Engineer: The target is nucleoid-associated protein Adeg_2129.

Target sequence: MDWGKMMRQVQKLQSELAKLQEELGNRTTEATAGGGMVKAVVNGRQELVSLEIKPEAVDPEEVELLQDMILAAVNEALRQAREMVAQEMGRLTGGLGIPGLV

Starting binder sequence: MSIPELKEELFETAIENVKAFFEKILKTADGDPEKAKAAKKKSDETSAKIDKLLAELEAAIKAEQ

The predicted pose of the binder on its target:
């Protein structure tokens, strides 16, 4: 393989990875729990962007239930964000055919 | 370093940089800040090395004219 062609492909991948990192870091995923009582939104940087709790989910005698709903929604949103990043990274590298890079 | 040697080293360093950047993105998404930080450090180090090698390669090419 021609060194110049390989270097151009690697440099293109470097540029695309930098763009993708910024985009994925800002892209969000969301999940709900408790039949929609709690909604969590996270981004590709593993940051919680927003948390929405319906007033009817708030019961002072059932704080542990609310805590469980929050944990479920947040953890599912984080799982979806991780999957989103992995899928986008796989799509990017799968199209380039650079030796020594999966 | 000769021009062929600089080209080989530059290509190898660029591949290391891509791998480290890729690992940084994945470990950040996995919520593993220590591994993400280590990958970022490797990415930064290889980026600096690429800049240095490019300057050396340009100087070597100019010297041959």
């Amino acid at each position: 393989m021609d060194w110049g062609k390989m270097m151009r492909q690697v440099q293109k991948l470097q540029s695309e990875l930098a763009k993708l990192q910024e985009e994925l870091g800002n892209r969000t995923t969301e999940a709900t729990a408790g039949g929609g009582m709690v909604k969590a939104v996270v981004n590709g940087r593993q940051e919680l962007v927003s948390l929405e709790i319906k007033p009817e989910a708030v019961d002072p005698e059932e704080v542990e239930l609310l805590q469980d709903m929050i944990l479920a929604a947040v953890n599912e949103a984080l799982r979806q964000a991780r999957e989103m990043v992995a899928q986008e990274m796989g799509r990017l590298t799968g199209g380039l055919g650079i030796p020594g890079l999966v | 370093m000769s021009i062929p040697e600089l080209k080989e080293e530059l290509f190898e360093t660029a591949i290391e940089n891509v791998k480290a950047f890729f690992e940084k993105i994945l470990k950040t998404a996995d919520g593993d800040p220590e591994k993400a930080k280590a990958a970022k450090k490797k990415s930064d180090e290889t980026s600096a090395k690429i800049d240095k090698l490019l300057a050396e390669l340009e100087a070597a090419i100019k010297a041959e004219q």

All structures and binding outcomes here are computed rather than measured.

What does F22K, in the binder's first helix, do?

Analyst: The modelled interface improves greatly. F22 rests against target M89 and T93. Lysine keeps the M89 contact and hydrogen-bonds to the backbone of target V102, while binder I25 gains target L17. A long chain with a polar tip probably suits this spot between a methionine and loop backbone. This mutant becomes the parent sequence.

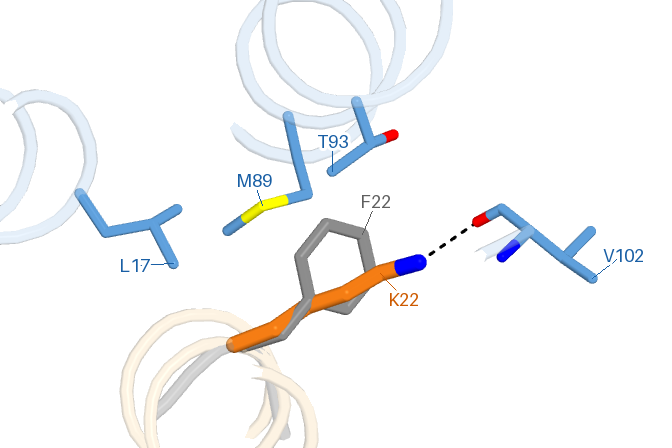
F22K with target L17, M89, T93 and V102, showing the old side chain in gray, the new in orange and target residues in blue. Here and below, any dashes link polar atoms that lie close in one sampled model; a bond that most other predictions lack is treated as absent in the text.

Engineer: What about I25S/G31I, in the first helix and the following loop?

Analyst: Predicted affinity is far lower. I25 lies against target L17, Q21 and M89, and G31 grazes target Q46, but the mutant cannot be placed reliably. Serine may give up needed hydrophobic contact, though neither mutation is isolated.

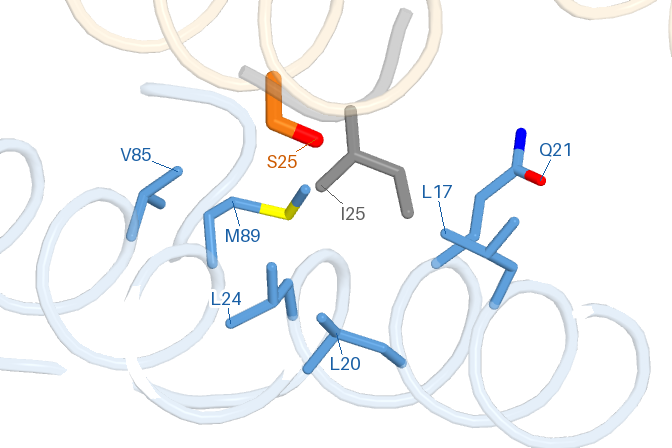
I25S with target L17, L20, Q21, L24, V85 and M89.

Engineer: And I25Y alone?

Analyst: It is strongly disfavored by the calculation. No dependable binding arrangement emerges. The space isoleucine fills among target L17, Q21 and M89 may not accommodate a large aromatic ring.

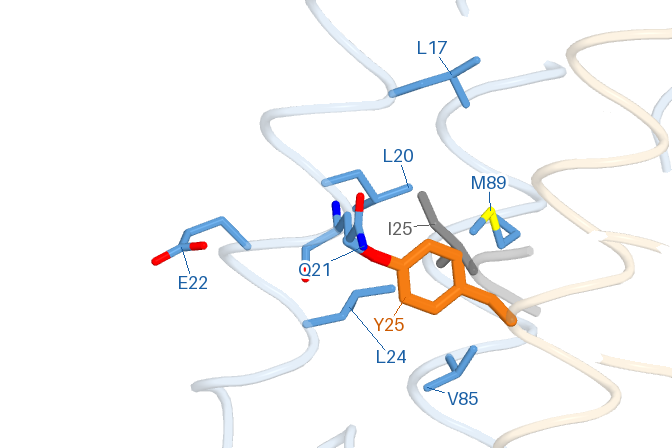
I25Y with target residues including L17, Q21, L24 and M89.

Engineer: How does I15A, earlier in that helix, fare?

Analyst: It is a far poorer predicted binder, with an uncertain position on the target. I15 only brushes target V10 and the I98 to L101 loop, so its contacts hardly explain so large a loss.

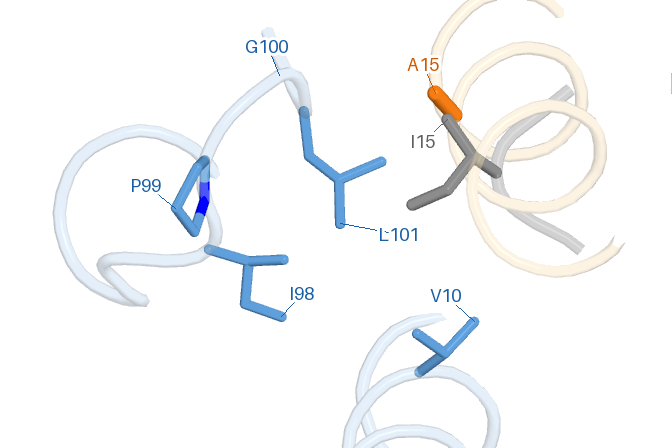
I15A with target V10, I98, P99, G100 and L101.

Engineer: What happens with I15V/I25F?

Analyst: The modelled interface deteriorates sharply, leaving no trustworthy placement. Valine shortens the side chain near the target loop, and phenylalanine adds bulk where I25 meets target L17 and M89. Either could be responsible.

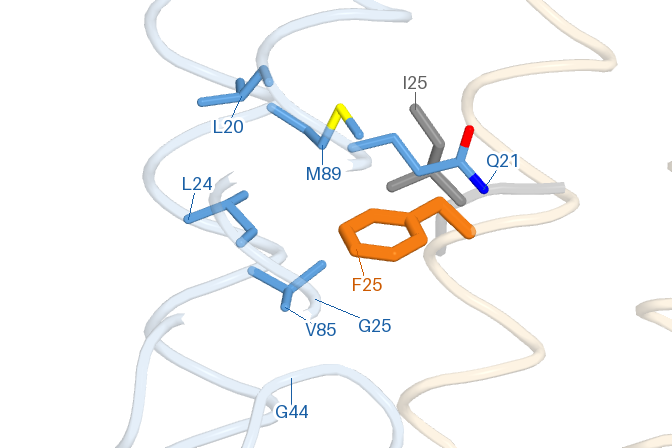
I25F with target residues including L20, Q21, L24 and M89.

Engineer: And F21H/I61E, one in each binder helix?

Analyst: Predicted affinity is about the same, so neither is kept. Histidine retains phenylalanine's contacts with target L17, A18 and Q21 and adds a hydrogen bond to Q21. Binder position 61 makes no lasting target contact either way.

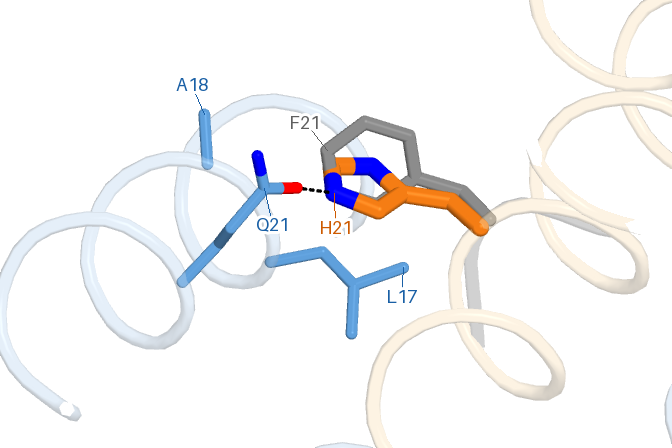
F21H with target L17, A18 and Q21.

Engineer: What does K24L do in the first helix?

Analyst: The calculation shows no real preference, and lysine stays. K24 skims target Q21, whereas leucine has no stable partner. Binder I25 gains target L20 and L24, and binder T28 also reaches that L24, without evident benefit.

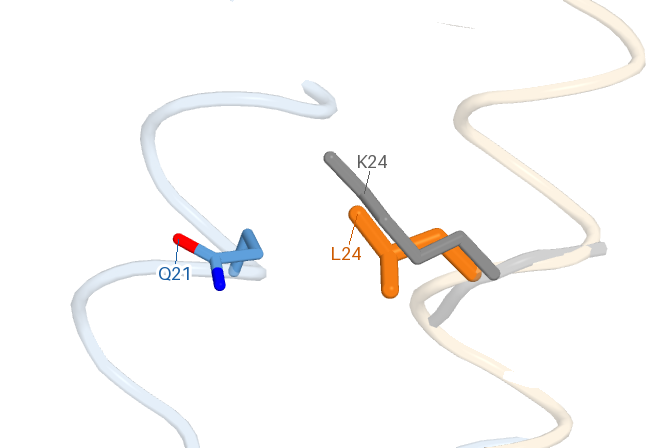
K24L with target Q21.

Engineer: How about L10E/F21Q, in the same helix?

Analyst: Predicted affinity is much lower. Binder L10 sits against target W3 and M7, and F21 against target L17, A18 and Q21, but the mutant's contacts cannot be assigned with confidence. A charge beside tryptophan and methionine is plausibly costly, though the two mutations' effects are not separated.

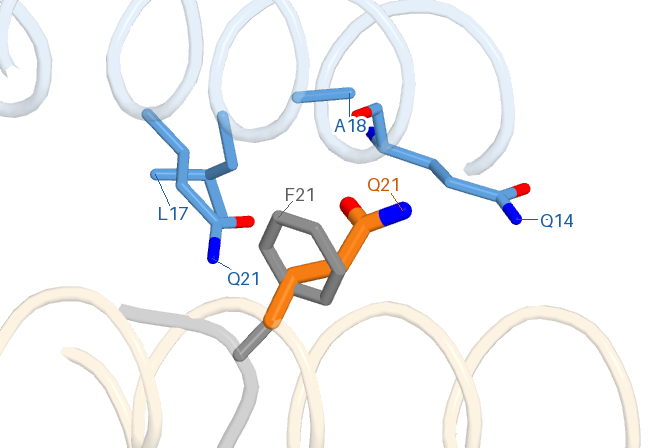
F21Q with target Q14, L17, A18 and Q21.

Engineer: And K19E, midway along that helix?

Analyst: Predicted affinity holds level, so the parent sequence stays. Both side chains touch target L101. Glutamate trades lysine's hydrogen bond to the target G100 backbone for one to the V102 backbone, and also leans on V102. Binder K22 gains target L17.

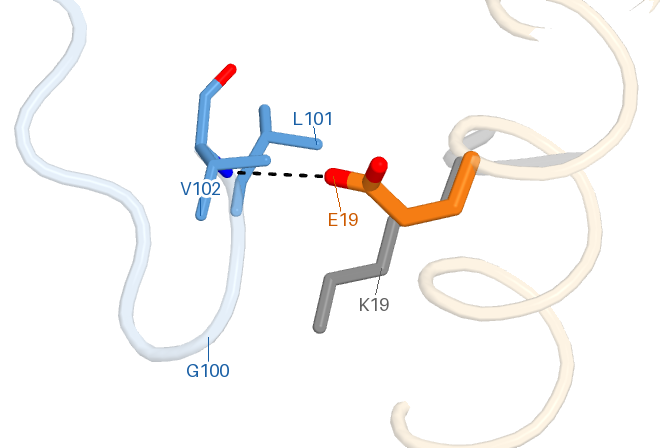
K19E with target G100, L101 and V102.

Engineer: What comes of F11L, nearer the helix's start?

Analyst: It is a better predicted binder and is carried forward. Leucine keeps phenylalanine's contacts with target M6 and M7 and adds W3, so a smaller, branched side chain may fit this hydrophobic patch more closely. Binder I15, V18 and K19 settle against target I98, V10 and G100 respectively, although V18 loses target L101.

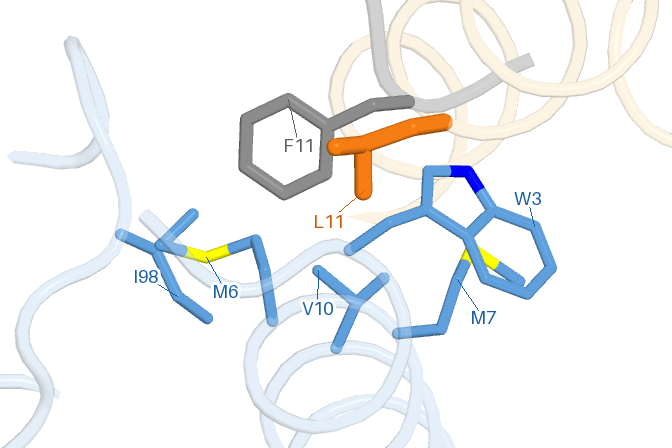
F11L with target W3, M6, M7, V10 and I98.

Engineer: How does K19N compare with that parent sequence?

Analyst: Predicted affinity is essentially unchanged, and lysine remains. K19 rests on target G100, while asparagine hydrogen-bonds to the backbones of target G100 and V102 and touches L101 and V102. Those bonds may merely replace bonds to water.

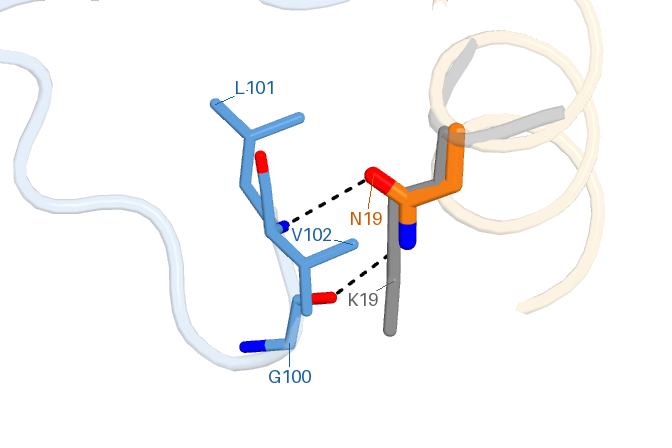
K19N with target G100, L101 and V102.

Engineer: What about L11Y/I15M?

Analyst: The modelled interface deteriorates. Tyrosine keeps target M6 and M7 but exchanges W3 for V10, and methionine keeps target I98 while also reaching V10. Binder V18 loses target V10, K19 loses target G100, and L57 gains target W3. Crowding around V10 is possible, but neither mutation can be blamed alone.

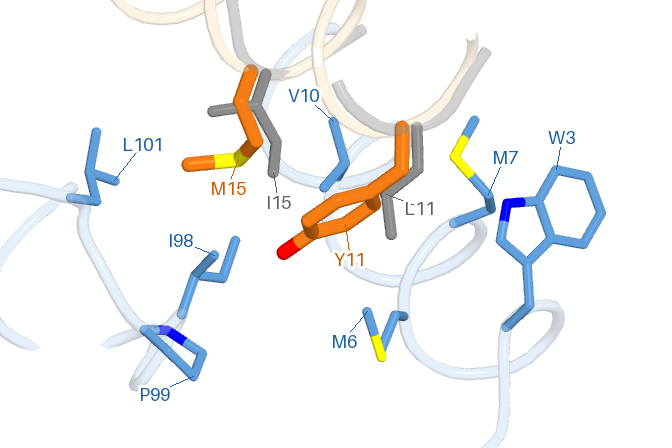
L11Y/I15M with target residues including W3, M6, M7, V10 and I98.

Engineer: And L26E, late in the first helix?

Analyst: The calculation strongly disfavors it. Leucine lies against target M89, while glutamate finds no consistent contact, probably because its charge suits methionine poorly. The binder shifts: K7 loses its backbone hydrogen bond to target W3, and L10 leaves target W3 and M7. New contacts from binder I15, V18 and F21 to target G100, L101 and M89 do not compensate.

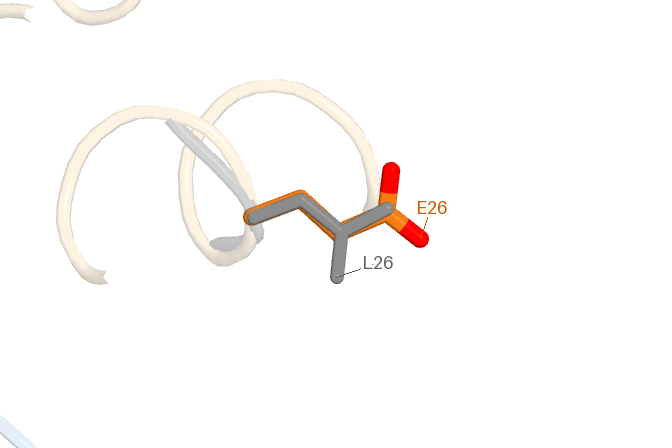
L26E, with the old binder superimposed on the new pose.

Engineer: What does K19T do?

Analyst: It is a comparable predicted binder and is not kept. Threonine gives up lysine's contact with target G100 and only grazes L101. With glutamate and asparagine also tolerated, this position seems to need no particular bond to the loop.

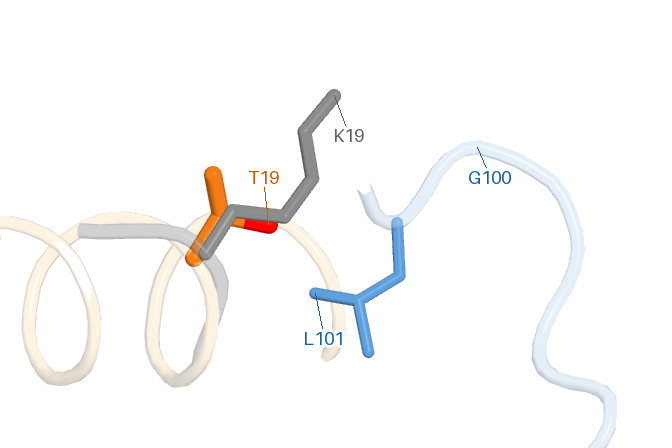
K19T with target G100 and L101.

Engineer: How does K24E/L54E, spanning both helices, fare?

Analyst: Predicted affinity is higher, and both mutations join the parent sequence. K24 by now hydrogen-bonds to target Q21, as does E24, while binder position 54 has no persistent target contact before or after. Binder I25 gains target L24, and T28 gains target L24 and R45. K24L brings similar contacts without benefit, so these do not clearly explain the result, and neither mutation can take sole credit.

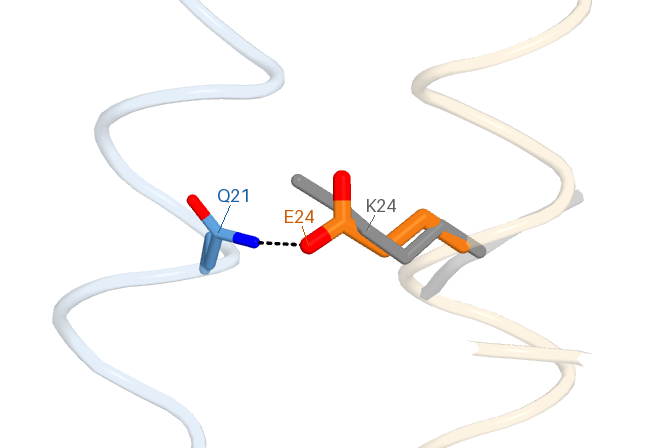
K24E with target Q21.

Engineer: And F21D?

Analyst: Predicted affinity stays about level, so phenylalanine remains. Its ring covers target Q14, L17, A18 and Q21, whereas aspartate touches only L17. Binder N17 gains a hydrogen bond to target Q14, which may offset the lost contact.

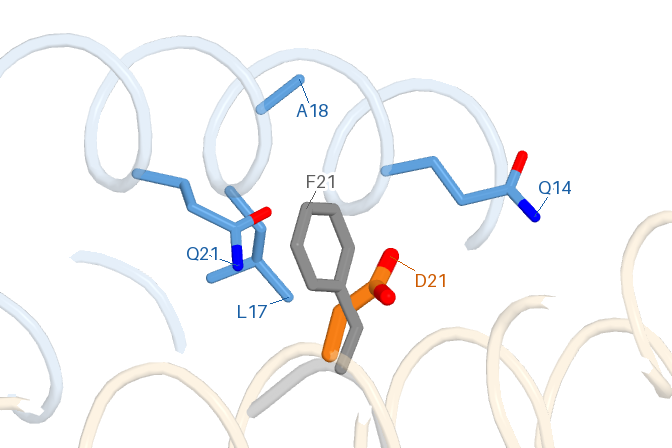
F21D with target Q14, L17, A18 and Q21.

Engineer: Which design ranks highest overall?

Analyst: The one carrying F11L/F22K/K24E/L54E. It is a far better predicted binder than the start, with a confidently modelled interface.

Final sequence: MSIPELKEELLETAIENVKAFKEEILKTADGDPEKAKAAKKKSDETSAKIDKLEAELEAAIKAEQ

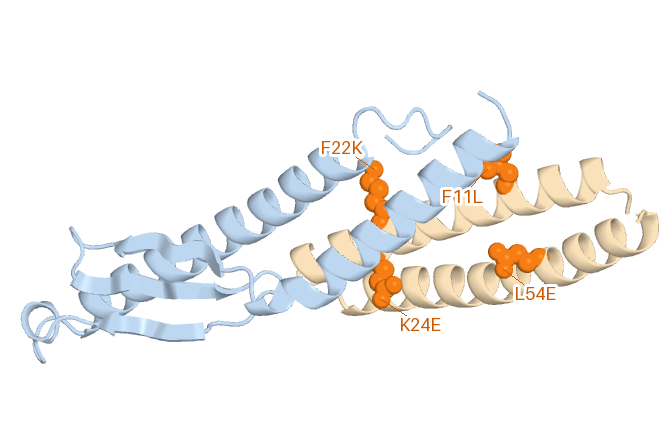
The final complex, with the target pale blue, the binder pale orange and side chains that differ from the start as orange spheres.

Engineer: What does this target want from a binder?

Analyst: The predictions favor one long helix presenting aliphatic side chains along the target. At one end, binder L10 and L11 cover the target's W3, M6 and M7 patch, with leucine preferred to phenylalanine at 11. In the middle, binder I15 meets target I98, and V18 meets target V10, L13 and Q14. Farther along, binder I25 fits among target L17, L20, Q21, L24 and M89, and binder L26 also rests on M89. Backbone hydrogen bonds from binder K7 and A29 to target W3 and Q46 flank this stretch.

At binder position 22, lysine is strongly favored over phenylalanine, although only its contact with target M89 persists in the final model. Glutamates at 24 and 54 are favored as a pair. Position 19 tolerates varied polar residues, and 21 can do without its ring. The predictions argue against alanine at 15, tyrosine at 25 and glutamate at 26. Serine or phenylalanine at 25 and glutamate at 10 also look worth avoiding, though that evidence comes only from double mutants.